Target, the KaiB domain-containing protein from Magnetospirillum: MSGKFELYVAGGAINSQTARRNLETAMARMNGGGEVEVIDVLADPKRALAAGILLTPALVRRQPKPVGMLLGTLTDHEVLLAFIRPADTP

Starting nanobody, numbered sequentially along its chain: DVQLVESGGGLVQPGGSLRLSCAYSGSISSISTIDWYRQAPGKERELVAGIIRGSPNIADSTNYADSVKGRFTISRDSAKNTVYLQMNSLKPEDTAVYYCNALVNLEDGDAVYWGQGTQVTVSS

Backbone model:
């Protein structure tokens, strides 16, 4: 089952661009990847509030369960890979 | 925390002018940007103009959406902790709720603060 992820960013902020690049790099290394939706909290603040996003960037995993969140620029590559790894992929 | 209070909105004829003010207060030393966004009914918020704060020896940087360049001017009065948006040559398509926004750099990430918004209506 492919994962479903949401990356919350604040416009063109440096930290948000760093997280975006790190996530793209990590997804490119994964076979079968997941779906990633990028949400700009400055364009859609109501959606960010509903998701409980207080700080950006934030990566939310909707699938696989349980729902989880990583904050910040996603610089710990091993933590990021473990977070995004598909449930059915060895 | 950062508090933002907008003022200066109202009803204006096409071709008219308004000046919006955004007073910011609270824990303001870590504010990195102060921007104006707007949201027309049924649309997402969009950037209008922004200020990237400089340091004591580096001036503020400004940026503008293409749709407002040459008509709108953003400025900051650091002594009054206020950012202004001077809006000239207003058009009906400028009708929106205008929001002040602050981006604050923290150790754990960036925090976003919004004002409550001020309505600008340009009647055709």
């Amino acid at each position: 089952m492919s994962g479903k992820f949401e990356l919350y960013v604040a416009g063109g902020a440096i930290n948000s661009q760093t997280a975006r690049r790190n996530l793209e790099t990590a997804m490119a290394r994964m076979n079968g990847g997941g779906e990633v939706e990028v949400i700009d909290v400055l364009a859609d603040p109501k959606r960010a509030l509903a998701a409980g996003i207080l700080l950006t960037p934030a990566l939310v995993r909707r699938q696989p369960k349980p729902v989880g969140m990583l904050l910040g620029t996603l610089t710990d590559h091993e933590v990021l890979l473990a977070f995004i790894r598909p449930a059915d992929t060895p | 925390d950062v508090q933002l209070v907008e003022s200066g909105g109202g009803l204006v004829q096409p071709g008219g002018s308004l000046r919006l003010s955004c007073a910011y207060s609270g824990s303001i030393s870590s504010i990195s940007t102060i921007d104006w966004y707007r949201q027309a009914p049924g649309k997402e918020r969009e950037l209008v103009a922004g200020i990237i704060r400089g340091s004591p020896n580096i001036a503020d940087s400004t940026n503008y959406a293409d749709s407002v360049k040459g008509r709108f001017t953003i400025s900051r009065d650091s002594a009054k902790n206020t950012v202004y948006l001077q809006m000239n040559s207003l058009k009906p398509e400028d009708t929106a709720v205008y929001y002040c926004n602050a981006l604050v750099n923290l150790e754990d990430g960036d925090a976003v603060y919004w004002g409550q918004g001020t309505q600008v209506t340009v009647s055709s």

All structures and outcomes here were computed, and none was measured.

## Step 1: N101L/D110Q/A111S

Here N101L/D110Q/A111S lowered predicted binding relative to the starting design. These CDR3 replacements added a hydrophobic side chain, removed a charge and introduced a hydroxyl. Neither design had a reliable pose, so contacts could not explain the loss.

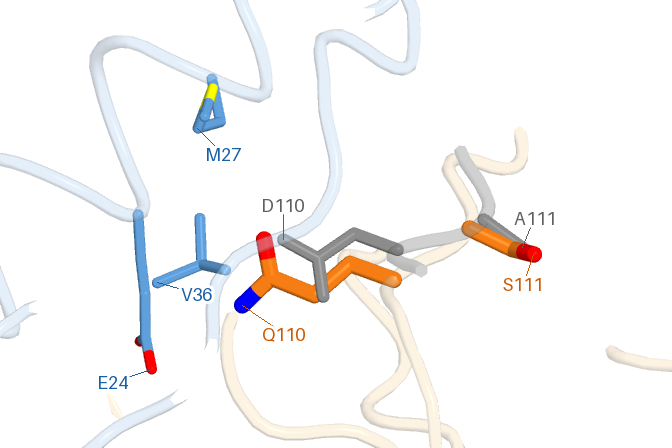
D110Q/A111S near target Glu24, Met27 and Val36, with the old binder laid onto the new pose (old side chains gray, new ones orange, target residues blue). Dashes in these pictures mark polar contacts in a single prediction; a bond that most other predictions lack is treated as absent in the text.

## Step 2: V104Q

The verdict on V104Q was an impaired binder, as modelled. A small hydrophobic CDR3 side chain became a longer, polar one, and the binder's placement stayed uncertain.

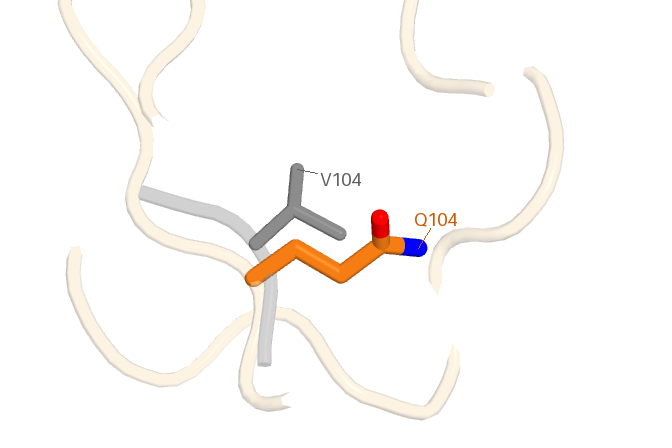
V104Q, with no target residue near enough to draw.

## Step 3: N101T

With N101T, binding was expected to decrease relative to the running best. Exchanging an amide for branched threonine gave no dependable pose to interpret.

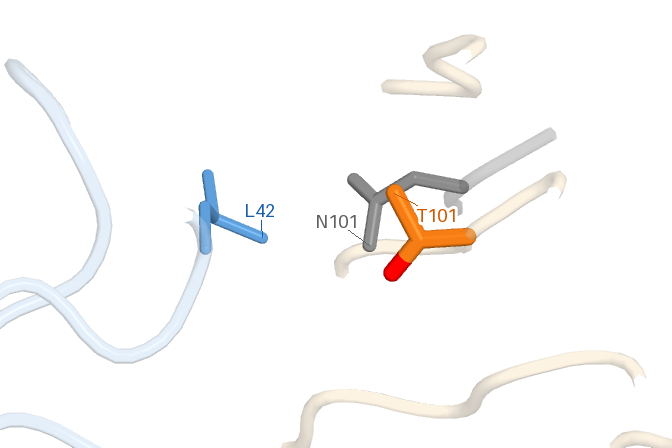
N101T beside target Leu42.

## Step 4: V112I

V112I scored as a predicted loss. The binder's side chain grew by one carbon, but the docking remained unresolved, as did the cause.

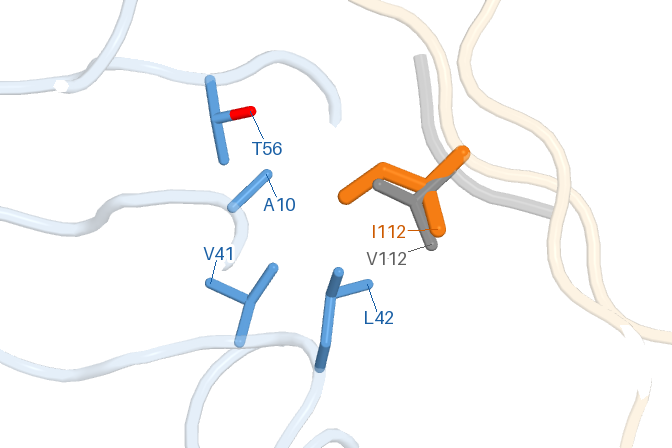
V112I with target Ala10, Val41, Leu42 and Thr56.

## Step 5: N101Y/L103Q/D108L

Here N101Y/L103Q/D108L weakened computed binding. Redistributing bulk and polarity along CDR3 yielded no trustworthy contacts, and the starting design remained the running best.

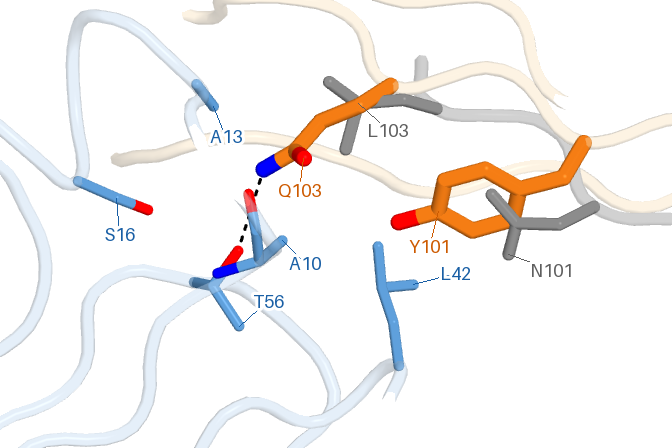
N101Y/L103Q with target Ala10, Ala13, Ser16, Leu42 and Thr56.

## Step 6: D108N

The D108N variant was predicted to be an improved binder and became the running best. A credible pose emerged, with binder Asn108 grazing target Leu55, Leu71 and Gly72. Asparagine resembles aspartate without the charge, so making this acidic loop less negative may have helped it settle near nonpolar surface.

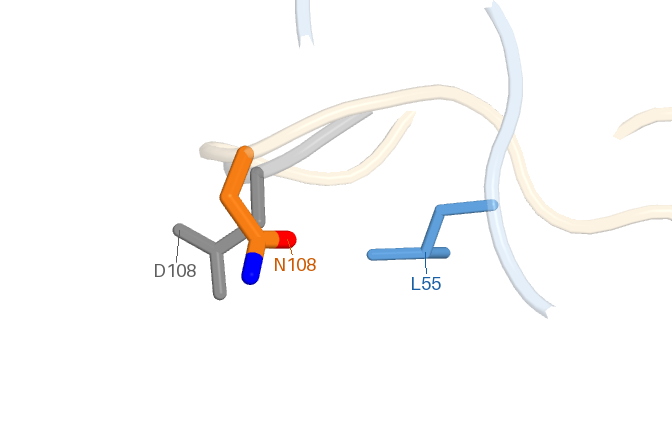
D108N beside target Leu55.

## Step 7: G109H

Once G109H was added, binding was expected to fall below that of the running best. Binder Gly109 had lightly touched target Leu55 and Thr56, whereas the histidine variant could not be placed reliably. The ring may have been too bulky for that space.

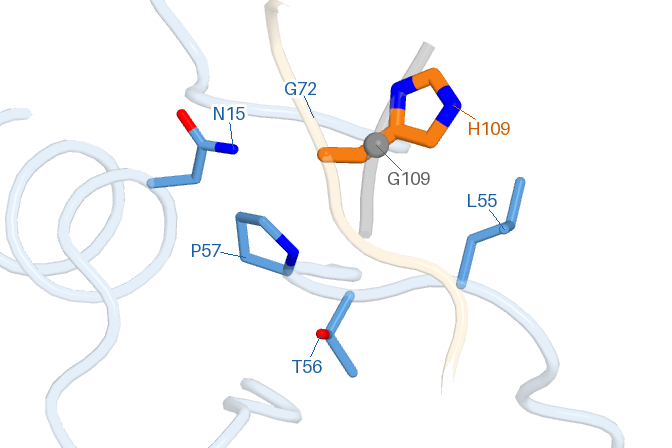
G109H with target Asn15, Leu55, Thr56, Pro57 and Gly72.

## Step 8: N105Q

N105Q came out about neutral in the prediction and was not kept at this step. Binder Asn105 had brushed target Asn15, and the longer glutamine also reached Ile14. The binder's Gly109 backbone gained a hydrogen bond to target Asn15 while its Asp110 stopped packing against that residue, changes that may have cancelled out.

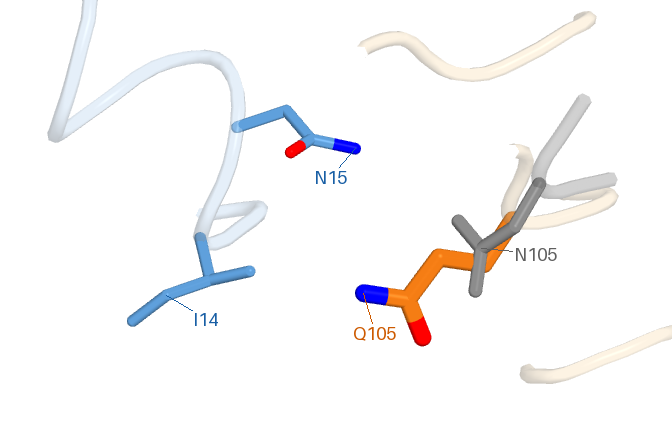
N105Q with target Ile14 and Asn15.

## Step 9: E107G

Here E107G raised predicted binding and joined D108N in the running best. Binder Glu107 had made no consistent contact, but Gly107 hydrogen-bonded through its backbone to target Asn15. The binder's Gly109 backbone also bonded to Asn15, and its Asn108 formed a main-chain hydrogen bond with the backbone of target Thr73. Shedding an unengaged, charged side chain plausibly let the loop fit more closely.

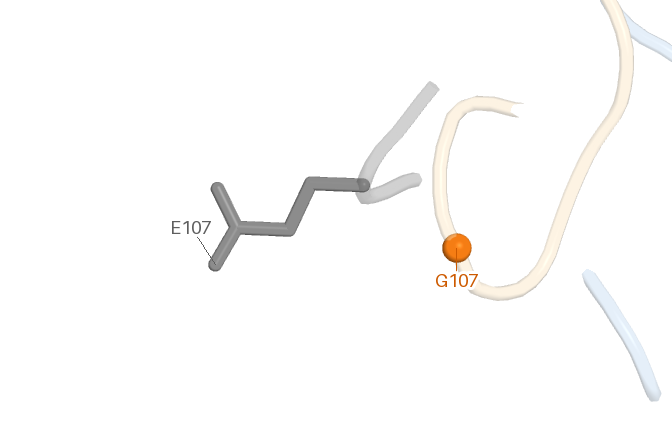
E107G, with no target residue within drawing distance.

## Step 10: N101R/G107S/G109W

The modelled verdict on N101R/G107S/G109W was a severely impaired binder. Binder Asn101 had grazed target Leu42, and both glycines had bonded to target Asn15. Afterwards no reliable pose remained. Crowding by tryptophan would fit the histidine result at binder position 109, but the replacements were not separated.

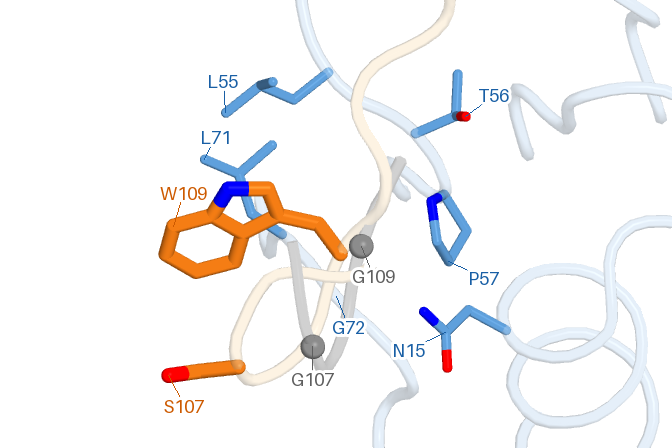
G107S/G109W with target Asn15, Leu55, Thr56, Pro57, Leu71 and Gly72.

## Step 11: G107S/G109D/D110Y

With G107S/G109D/D110Y, binding was expected to drop far below that of the running best, and the pose became uncertain. All three original binder residues had hydrogen-bonded to target Asn15. Binder Asp110 had also packed against it and made backbone hydrogen bonds to target Thr56. Any of the replacements could have disrupted this network.

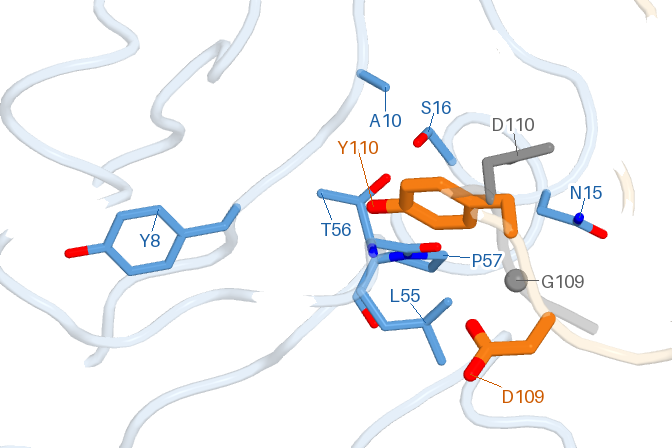
G109D/D110Y laid onto the earlier pose, with target residues including Asn15, Leu55 and Thr56.

## Step 12: D110Y

Scored alone, D110Y was a large predicted loss. Binder Asp110 had bridged target Asn15 and Thr56, and tyrosine in its place was enough to unsettle the pose. A large ring probably could not reproduce the short carboxylate's hydrogen-bond geometry.

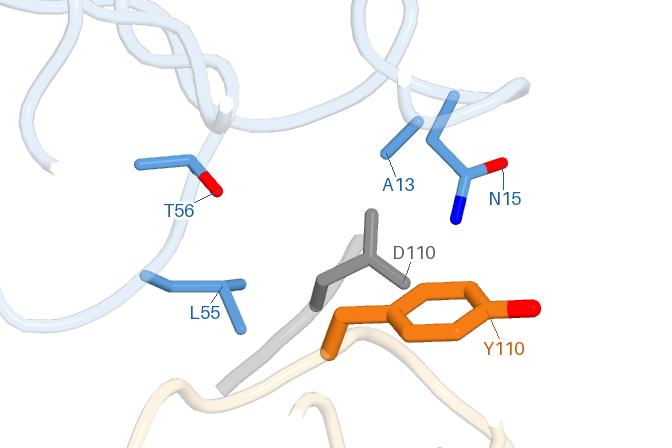
D110Y laid onto the earlier pose, with target Ala13, Asn15, Leu55 and Thr56.

## Step 13: D110W

Here D110W sharply lowered computed binding. The bonds to target Asn15 and Thr56 again gave way to uncertain docking. Tryptophan is larger still and has no side-chain oxygen to accept a hydrogen bond, which likely made it a poor match for this polar site.

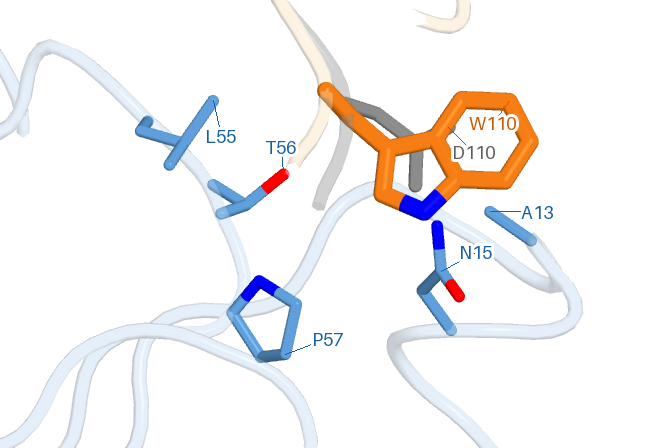
D110W laid onto the earlier pose, with target Ala13, Asn15, Leu55, Thr56 and Pro57.

## Step 14: G109T

The G109T variant was modelled as an improved binder and was carried forward. Binder Thr109 kept the backbone bond to target Asn15 and added packing against Leu55. Its compact, methyl-bearing side chain apparently suited that leucine better than histidine had. The gain came despite the loss of backbone hydrogen bonds from binder Asn108 to target Thr73 and from binder Asp110 to target Thr56, although the latter pair stayed linked main chain to main chain.

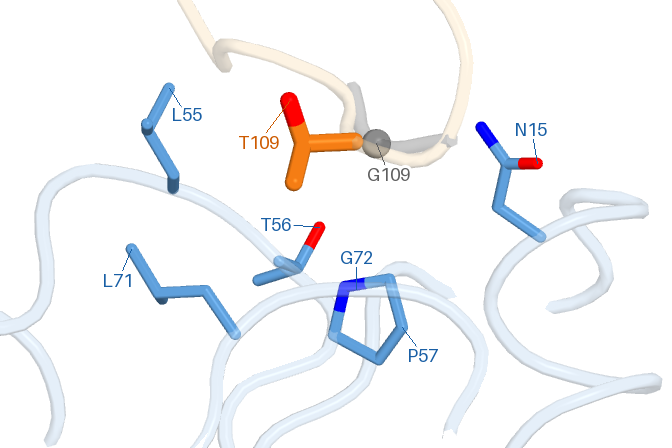
G109T with target Asn15, Leu55, Thr56, Pro57, Leu71 and Gly72.

## Step 15: G107R/N108D/T109S

Once G107R/N108D/T109S was introduced, binding was expected to decrease relative to the running best. Binder Arg107 and Ser109 retained the backbone bonds to target Asn15, while binder Asp108 and Asp110 restored those to target Thr73 and Thr56. However, serine lacked threonine's packing on target Leu55, and binder framework Arg45 no longer packed against target Ala43. Lost packing, or the altered charges, may have outweighed the recovered bonds.

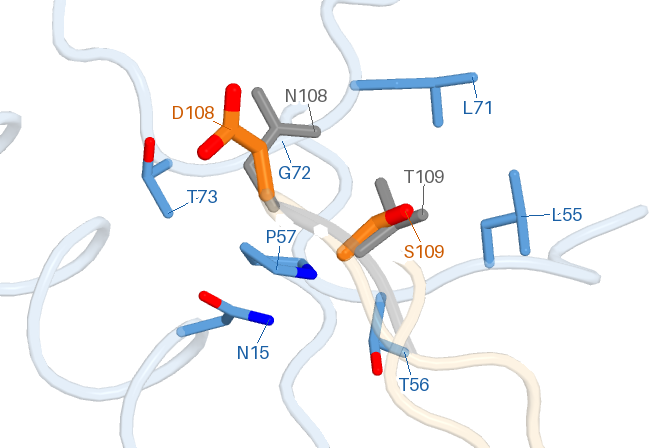
N108D/T109S with target residues including Asn15, Leu55, Thr56 and Thr73.

## Step 16: N101S/L106Y/N108G

N101S/L106Y/N108G scored as a heavy predicted loss. Binder Tyr106 packed against target Leu55, which Leu106 had only skimmed, and positions 101 and 108 kept their light contacts. Elsewhere, binder Thr109 lost its bond to target Asn15, and binder Arg45 its packing on target Ala43. The bulkier ring or the more flexible glycine may have shifted the loop, but no single cause was isolated.

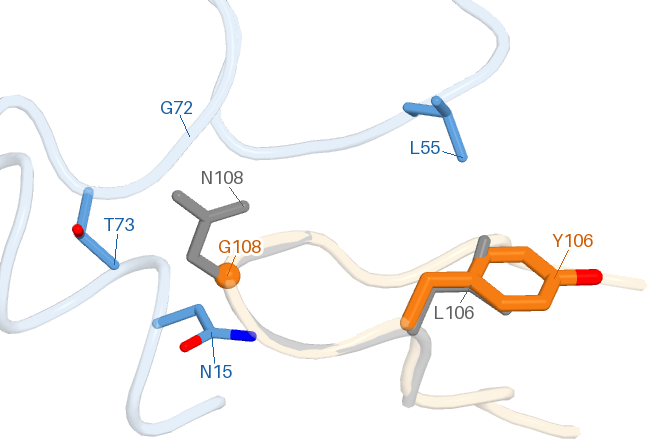
L106Y/N108G with target Asn15, Leu55, Gly72 and Thr73.

## Step 17: D110R

Here D110R greatly reduced predicted binding. Binder Asp110 had held target Asn15 and Thr56, while the long, positive arginine left no convincing pose. Together with the aromatic replacements, this suggested a need for a short hydrogen-bond acceptor, though size and charge could not be told apart.

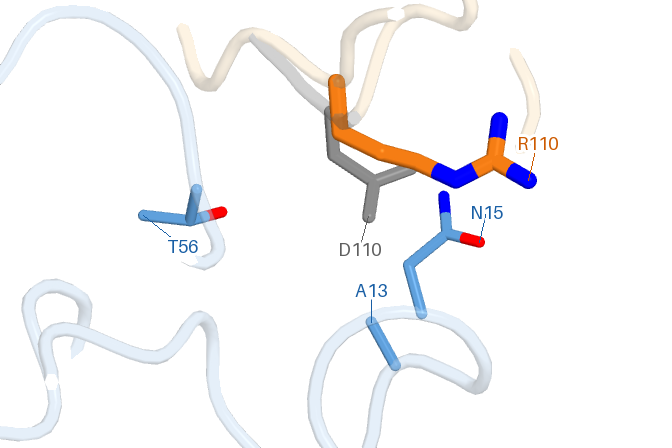
D110R laid onto the earlier pose, with target Ala13, Asn15 and Thr56.

## Step 18: S30G/N105Q/V112A

The computed verdict on S30G/N105Q/V112A was an improved binder, and all three were kept. Binder position 30, in CDR1, had no persistent contact before or after, and Gln105 brushed target Asn15 as asparagine had. Binder Ala112 only grazed target Leu42, where valine had packed, but binder Leu103 now packed there. The smaller residue may have made room for that exchange, though its share of the gain was not isolated.

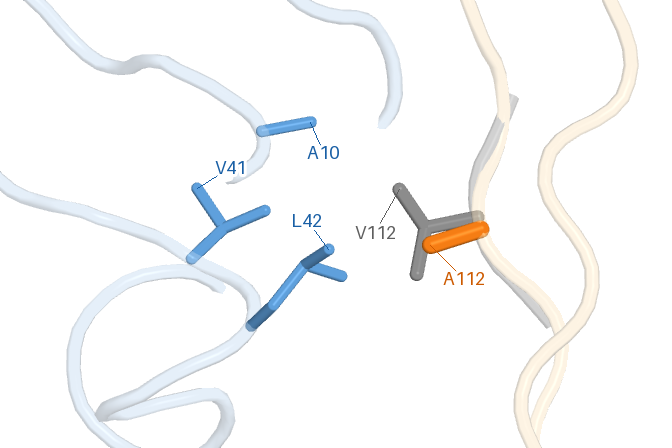
V112A with target Ala10, Val41 and Leu42.

## The resulting design and what the target favored

The overall best carried S30G/N105Q/E107G/D108N/G109T/V112A. It had a confidently modelled interface and was predicted to bind far better than the starting design.

Final sequence: DVQLVESGGGLVQPGGSLRLSCAYSGSISGISTIDWYRQAPGKERELVAGIIRGSPNIADSTNYADSVKGRFTISRDSAKNTVYLQMNSLKPEDTAVYYCNALVQLGNTDAAYWGQGTQVTVSS

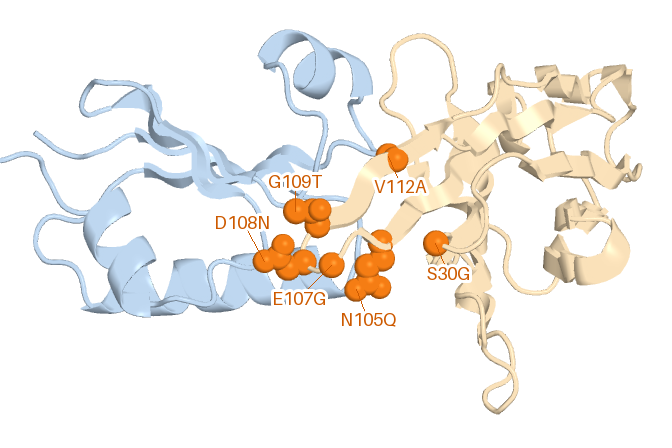
The whole final complex, with the target pale blue, the binder pale orange and side chains that differ from the start as orange spheres.

The predictions favored a CDR3 that held target Asn15 through the backbones of binder Gly107 and Thr109 and the side chain of Asp110, whose main chain also paired with target Thr56. The preferred binder residues were glycine at 107, neutral asparagine at 108 against target Thr73, compact threonine at 109 against target Leu55, and aspartate at 110.

They also favored hydrophobic cover for target Leu42, supplied by binder Leu103, which also met target Ala10, and by framework Tyr37 and Trp114, with a small residue at 112 alongside. Binder Arg45 bonded to the backbone of target Ala43 and packed against Ala43 and Pro45. Binder Glu44 also rested on Ala43 but lay near the like-charged target Asp44. These framework positions were never varied.

The predictions argued most clearly against large aromatic or long positive side chains at binder position 110 and rings at 109. They also disfavored combinations that gave up Arg45's packing along with Thr109's hold on target Leu55 or Asn15, even when hydrogen bonds were gained elsewhere.